Engineer: A glutamate with another right beside it and a histidine close by marks this site on a TfoX/Sxy family protein from a Myxococcales bacterium.

The target sequence is: MAYDEKLAARIRKLLSASQLLGAQQVEEKRVMGKLAFMVNGSMCCSVSEDSLLIRVHPEEREALLSQPHVSAMQMGKRTMRGFVRIAPPAYRSVAALRQWLERGINAGAK

The starting nanobody is: QVQLVESGGGLVQAEGSLRLSCLVSGDFSSSFVLGWYRQAPGKQREFVARIFFSDVTSYADSVRGRFTISKDNSKKTLYLQMGSLQPEDTAVYYCRLTFIRAYWGQGTQVTVSS

Backbone model:
């Protein structure tokens, strides 16, 4: 039915406490039962029922996909090459989640 | 607060080698993207090399195979090993750090004589 509300709350807490964002605008958008977090108009991550979608630099996509609990994002037959899917073990700790969020924000910056 | 200080520039003969260093001071994160850019007289600043937090590297076509970017997180230092230098590599070389915004060093001059 929805997205993981506990993960969304963790992300909200981390983004609201982040000095790295400064005065940047953070918005949440609900899209197709998922919750997208937008930073300055760019989606940095999206929360689904059982995973977290993170924006990545295309140049490091393959290296990230080689890590455990990181996989390609598919939409039907399309591969969403600007993003990777992260399973819960990869973001269980606060530190791990923060690092993934920072990567997504940086990949969407400009 | 982040400062970048380049060093290692100078005059070198064609086909020679040079290693540039960039010391990062202030707040440092493994999430930073680090890179080198250069600007020759009368030209726009151009990309040379980049290293991501995952240690993936990327190079401009003009330097691929001749230059190697690397970093040492314990020393907060970014490196550019330049080999097979040619006169067209003559430029001011800038260290760049990106996290949400870009930070630039003051630059170091590299001059390659024929």
């Amino acid at each position: 039915m929805a997205y993981d509300e506990k993960l969304a709350a963790r992300i909200r807490k981390l983004l609201s406490a982040s000095q790295l964002l400064g005065a940047q605008q953070v918005e949440e958008k609900r899209v197709m039962g998922k919750l997208a977090f937008m930073v300055n108009g760019s989606m940095c991550c999206s929360v689904s029922e059982d995973s977290l979608l993170i924006r990545v630099h295309p140049e490091e996509r393959e290296a990230l996909l080689s890590q455990p609990h990181v996989s390609a994002m598919q939409m039907g037959k399309r591969t969403m090459r600007g993003f990777v899917r992260i399973a819960p073990p990869a973001y269980r700790s606060v530190a791990a989640l923060r690092q993934w969020l920072e990567r997504g924000i940086n990949a969407g910056a400009k | 607060q982040v400062q970048l200080v380049e060093s290692g520039g100078g005059l070198v003969q064609a086909e020679g080698s040079l290693r540039l260093s960039c010391l990062v001071s202030g707040d440092f994160s493994s999430s930073f993207v680090l890179g080198w850019y250069r600007q020759a007289p009368g030209k726009q600043r151009e990309f040379v090399a980049r290293i991501f937090f995952s240690d993936v590297t990327s190079y401009a076509d003009s330097v691929r195979g001749r230059f190697t970017i690397s970093k040492d997180n314990s020393k907060k230092t970014l490196y550019l090993q330049m080999g097979s230098l040619q006169p067209e590599d003559t430029a001011v070389y800038y260290c760049r750090l990106t996290f949400i915004r870009a930070y630039w060093g003051q630059g170091t001059q590299v001059t390659v004589s024929s």

How do they meet?

Analyst: Nothing here is measured; the structures and all effects on binding are model predictions. That glutamate, the target's E59, forms a salt bridge with R50 in the binder's CDR2 loop. CDR1 reaches the target's helical E102, while CDR3 lies against target residues including L20, Q24 and N106.

Engineer: Should F52Q go into the nanobody's affinity-maturation round?

Analyst: No; it is predicted to undermine binding severely. In CDR2, F52 rests against the target's H57, E59 and E60. With glutamine, the binder has no reliable placement, which suggests that a flexible amide cannot replace the broad ring.

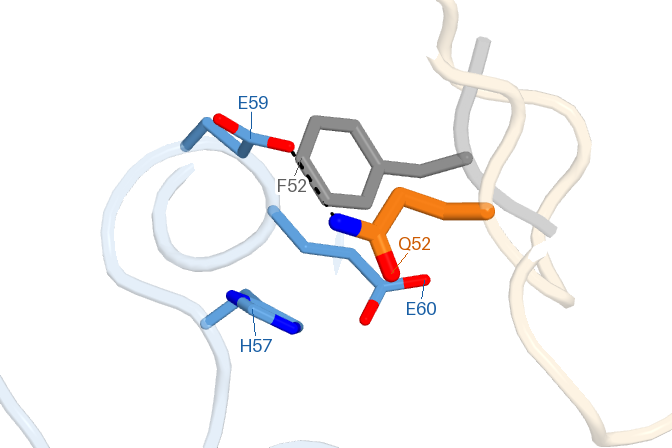
F52Q beside target H57, E59 and E60, with the old side chain gray, the new one orange and target residues blue. In every panel, a dashed line is a polar contact in that particular model; the text counts only contacts that most of the models share.

Engineer: Does binding get worse or better with F52N+F53K?

Analyst: Far worse, the model predicts. These CDR2 changes remove the same ring and its neighbor, which lies against the target's R103. The mutant's position is uncertain, and the effects of the two changes cannot be separated.

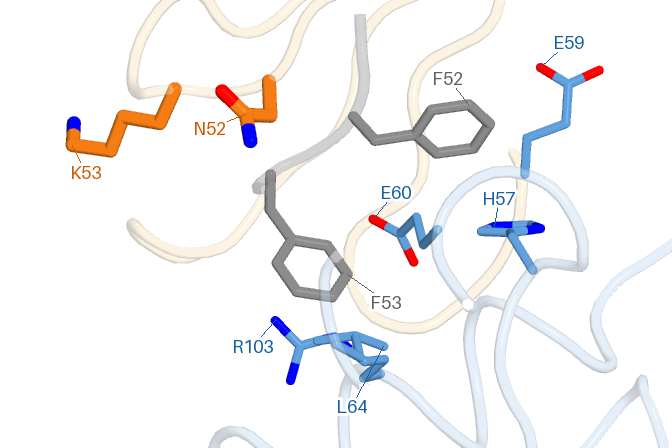
F52N+F53K with target H57, E59, E60, L64 and R103.

Engineer: Pick the word for binding with S29H+I100G: stronger or weaker?

Analyst: Stronger, by prediction, so this becomes the working design. In CDR1, S29 only grazes the target's E102, and histidine finds no steady partner. In CDR3, I100 touches the target's L21, Q24 and I105, whereas glycine hydrogen-bonds through its backbone to Q24 and N106. Losing the side chain may let the loop sit closer, though neither change can be credited alone.

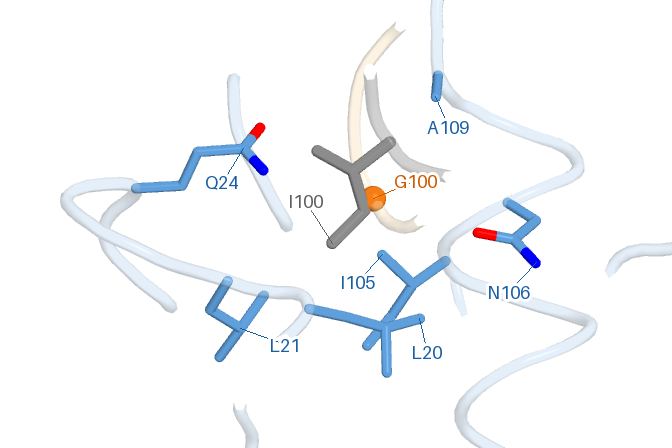
I100G among target L20, L21, Q24, I105, N106 and A109.

Engineer: Should F99R be carried forward?

Analyst: No; it is expected to weaken binding. F99 in CDR3 leans on the target's helical Q19 and L20. Arginine gains a salt bridge to target E102 and a hydrogen bond to the L20 backbone, but the binder's G100 loses its bond to Q24. The new polar links apparently do not repay the lost packing.

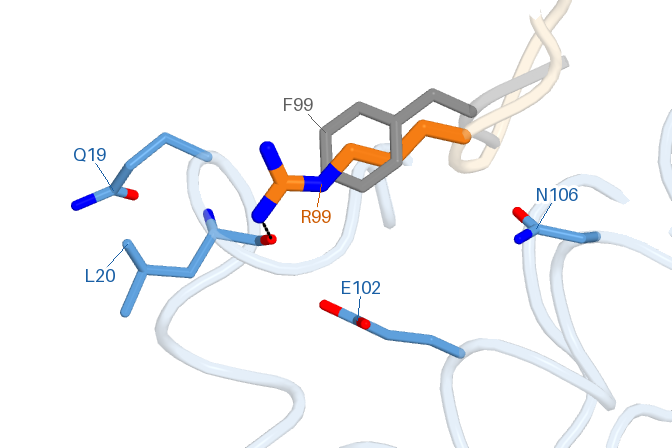
F99R near target Q19, L20, E102 and N106.

Engineer: Is binding worse or better with R50G+R96Y?

Analyst: Worse, as modelled. The changes remove R50's salt bridge to target E59 and its contact with H57, along with the CDR3 arginine that hydrogen-bonds to the backbone of target K110. No dependable arrangement emerges, and either loss could be responsible.

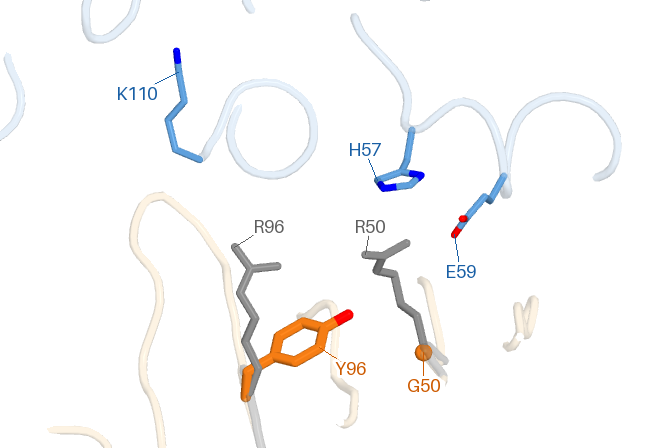
R50G+R96Y laid onto the earlier design's pose, with target H57, E59 and K110.

Engineer: Stronger or weaker with V56H?

Analyst: Much weaker, in the prediction. V56 in CDR2 only brushes the target's E59, E60 and A63, yet the mutant cannot be placed with confidence. Such light contacts do not explain so large a drop, though histidine may be too bulky here.

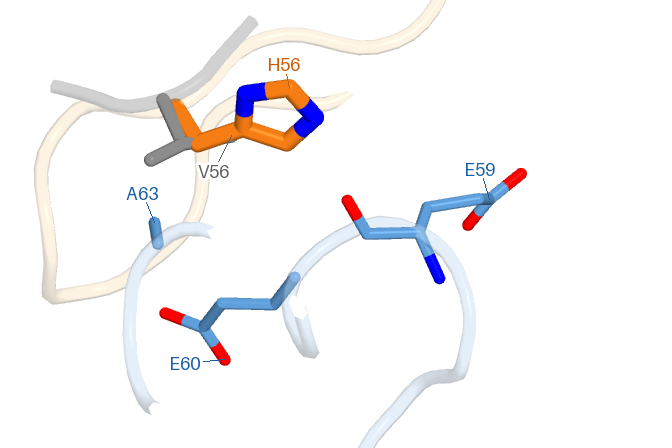
V56H beside target E59, E60 and A63.

Engineer: Does F52Y belong in the maturation round?

Analyst: No; predicted binding falls. Tyrosine keeps the ring's contacts with target H57, E59 and E60 and adds a hydrogen bond to E59. However, the binder's R50, S58 and T98 lose packing against H57, E59 and N106, respectively. Accommodating the hydroxyl may shift the wider interface.

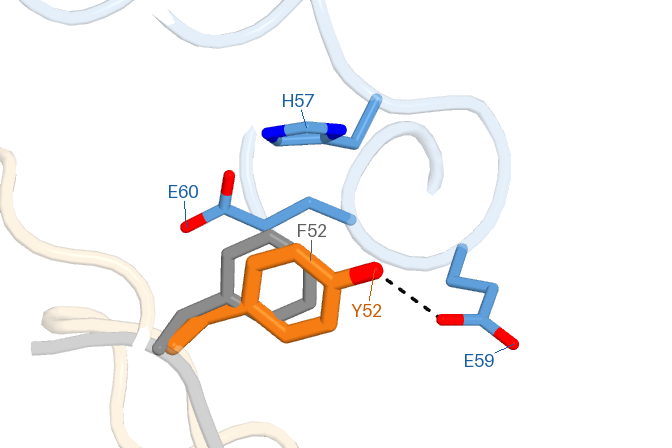
F52Y with target H57, E59 and E60.

Engineer: Does F52K make binding worse or better?

Analyst: Much worse, the model indicates. Lysine might seem suited to the target's acidic E59 and E60, but the ring that covers them is gone and no settled complex appears. Shape seems to matter more here than opposite charge.

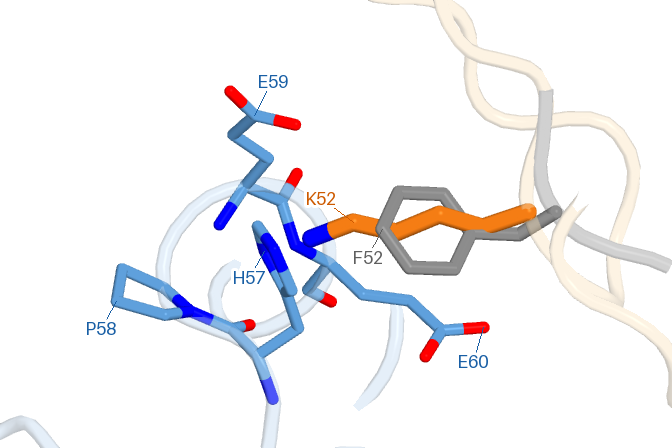
F52K laid onto the earlier design's pose, with target H57, P58, E59 and E60.

Engineer: Which word fits S31G, stronger or weaker?

Analyst: Weaker, as computed. S31 in CDR1 nestles against the target's E102 and hydrogen-bonds to it, while its backbone bonds to N106. Glycine reaches both through its backbone, but the binder's R50 loses H57 and G100 loses Q24. Added flexibility may unsettle the fit.

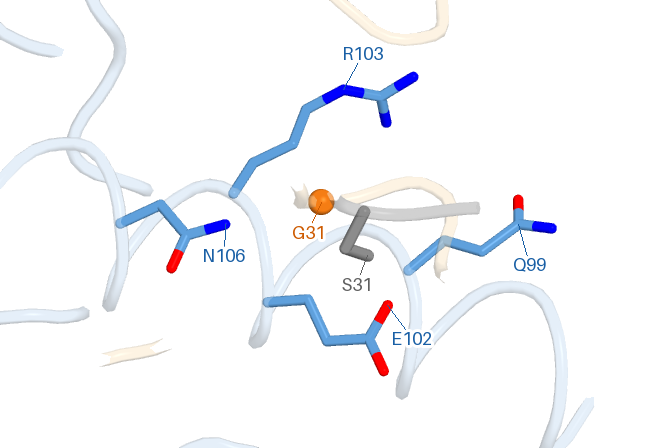
S31G facing target Q99, E102, R103 and N106.

Engineer: Should S58K go in?

Analyst: No; it is predicted to reduce binding. S58 in CDR2 hydrogen-bonds to the target's E59. Lysine still touches E59 but forms neither that bond nor a salt bridge, and the binder's S54 loses its bond to E60. A short hydroxyl probably suits the spacing better.

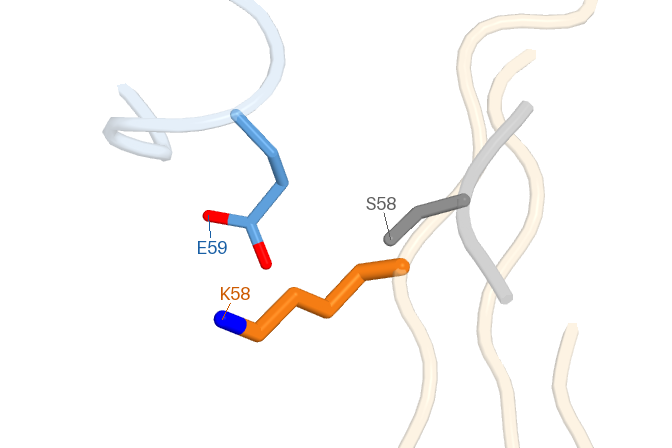
S58K next to target E59.

Engineer: Worse or better with F99K?

Analyst: Worse, according to the model. Where phenylalanine rests on the target's Q19 and L20, lysine merely skims Q19 and N106. Together with the arginine mutant, this suggests that L20 needs a nonpolar partner.

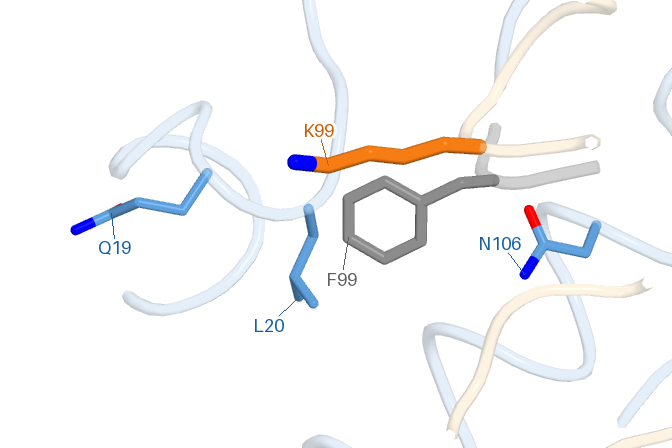
F99K near target Q19, L20 and N106.

Engineer: Is binding stronger or weaker with S31K?

Analyst: Far weaker, by prediction. The serine that bonds to the target's E102 is gone, and the binder finds no convincing position. Lysine is probably too long to sit so near the helix, despite the glutamate's opposite charge.

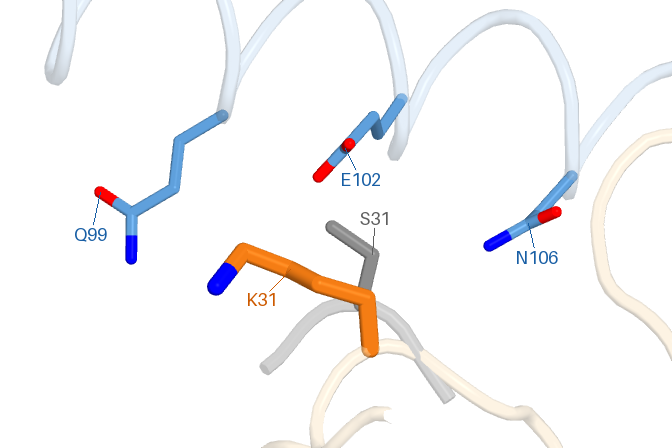
S31K with target Q99, E102 and N106.

Engineer: Should F52M+R101S join the round?

Analyst: No; modelled binding drops sharply. Methionine replaces the ring over target H57, E59 and E60, while serine replaces a CDR3 arginine that just reaches target A109. The complex is poorly defined. Ring loss would fit the other F52 mutants, but R101S may contribute.

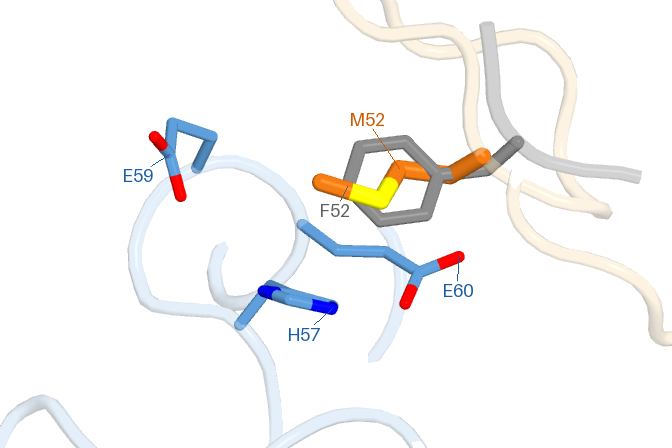
F52M beside target H57, E59 and E60.

Engineer: Does H29L leave binding worse or better?

Analyst: Worse, as predicted. The binder's H29 has no lasting target contact, yet with leucine the placement becomes uncertain. The contacts do not explain this.

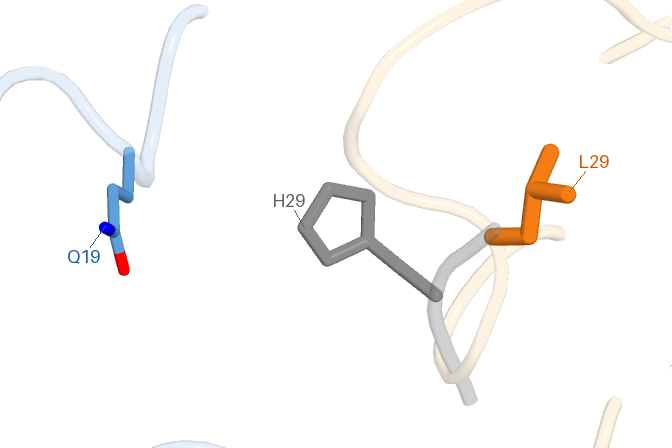
H29L with target Q19.

Engineer: And R96Y+G100S, stronger or weaker?

Analyst: Weaker, in the model. Tyrosine loses the bond to the target's K110 backbone. Serine bonds to target Q24 but lacks glycine's backbone links to Q24 and N106. New packing appears at target L20 and R103, yet the binder's R50 loses its salt bridge. Either change could drive this rearrangement.

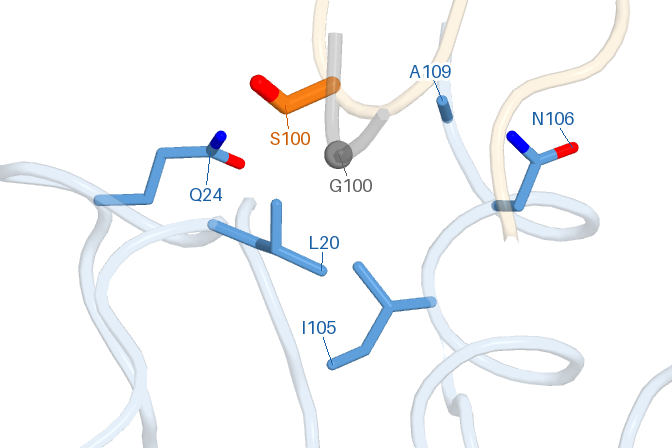
G100S among target L20, Q24, I105, N106 and A109.

Engineer: Should S31P go forward?

Analyst: Yes; it is predicted to boost binding, and it joins the working design. Proline gives up serine's hydrogen bond to target E102 but fits against Q99, E102 and R103, keeping the backbone bond to N106. The binder's H29 now bonds to E102. A compact, rigid residue may brace CDR1 as glycine and lysine cannot.

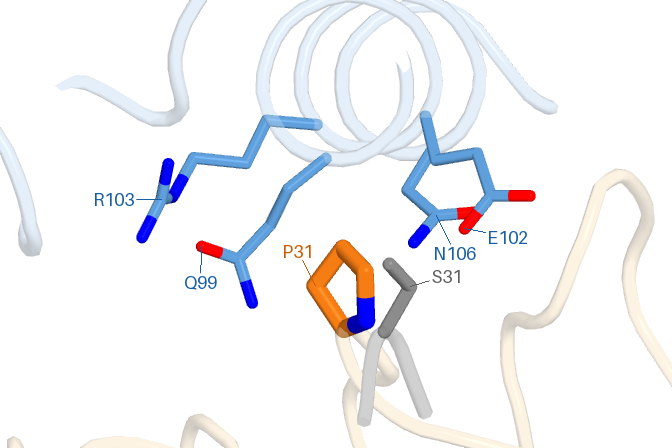
S31P facing target Q99, E102, R103 and N106.

Engineer: Does binding get worse or better on adding F32L?

Analyst: Worse, as computed. F32 in CDR1 has only glancing contact with target N106. Leucine reaches target E102 and R103, but the binder's P31 loses both, so leucine may be displacing a better-fitting neighbor.

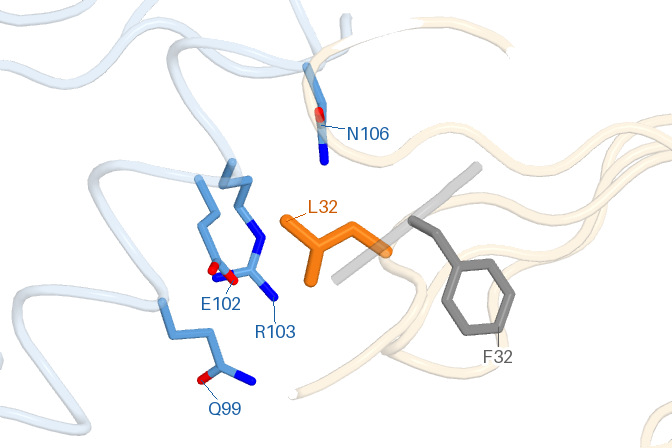
F32L near target Q99, E102, R103 and N106.

Engineer: Pick the word for F53T: stronger or weaker?

Analyst: Stronger, the model predicts, and the working design takes it. Neither residue holds a steady target contact at this CDR2 position, so the contacts leave the gain unexplained.

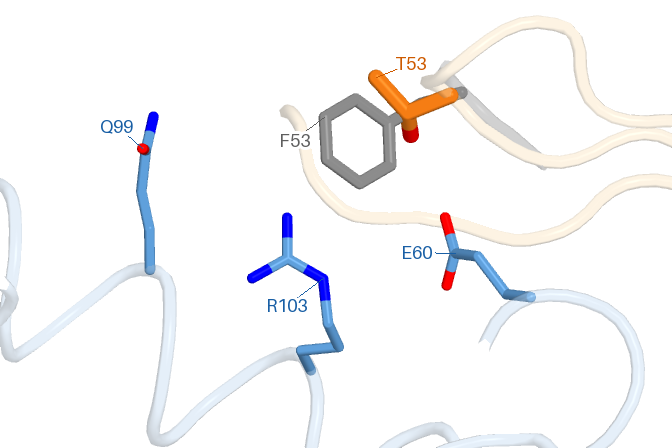
F53T with target E60, Q99 and R103.

Engineer: Which design comes out best overall?

Analyst: The one carrying S29H+S31P+F53T+I100G, with a confidently modelled interface and far better predicted binding than the start.

Its sequence is: QVQLVESGGGLVQAEGSLRLSCLVSGDFHSPFVLGWYRQAPGKQREFVARIFTSDVTSYADSVRGRFTISKDNSKKTLYLQMGSLQPEDTAVYYCRLTFGRAYWGQGTQVTVSS

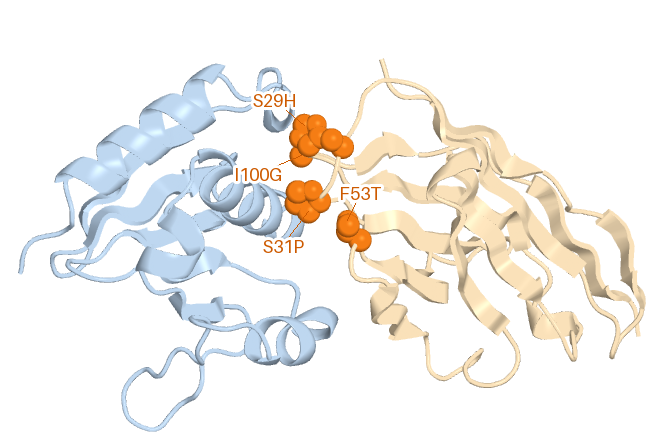
The final complex, with the target pale blue, the binder pale orange and side chains that differ from the start as orange spheres.

Engineer: What does this target want from a binder?

Analyst: At the target's H57, E59 and E60, the predictions favor phenylalanine at binder position 52, where even tyrosine falls short. Around it, R50 supplies the salt bridge, S54 and S58 offer short hydrogen-bonding side chains, and position 56 does better with valine than histidine. Threonine is preferred to phenylalanine at 53, for unclear reasons.

Along the target helix from Q99 to N106, they favor a compact proline at binder position 31, with H29 bonding to E102 and F32 retained. In CDR3, they favor nonpolar F99 against the target's L20. The best design also has G100 offering its backbone to Q24 and N106, T98 touching N106, and R96 reaching the K110 backbone, though their separate contributions are unknown.

The predictions argue against losing the rings at binder positions 52 and 99, loosening position 31, or adding positive charge simply because glutamates are near: lysine lowers expected binding at 31, 52, 58 and 99.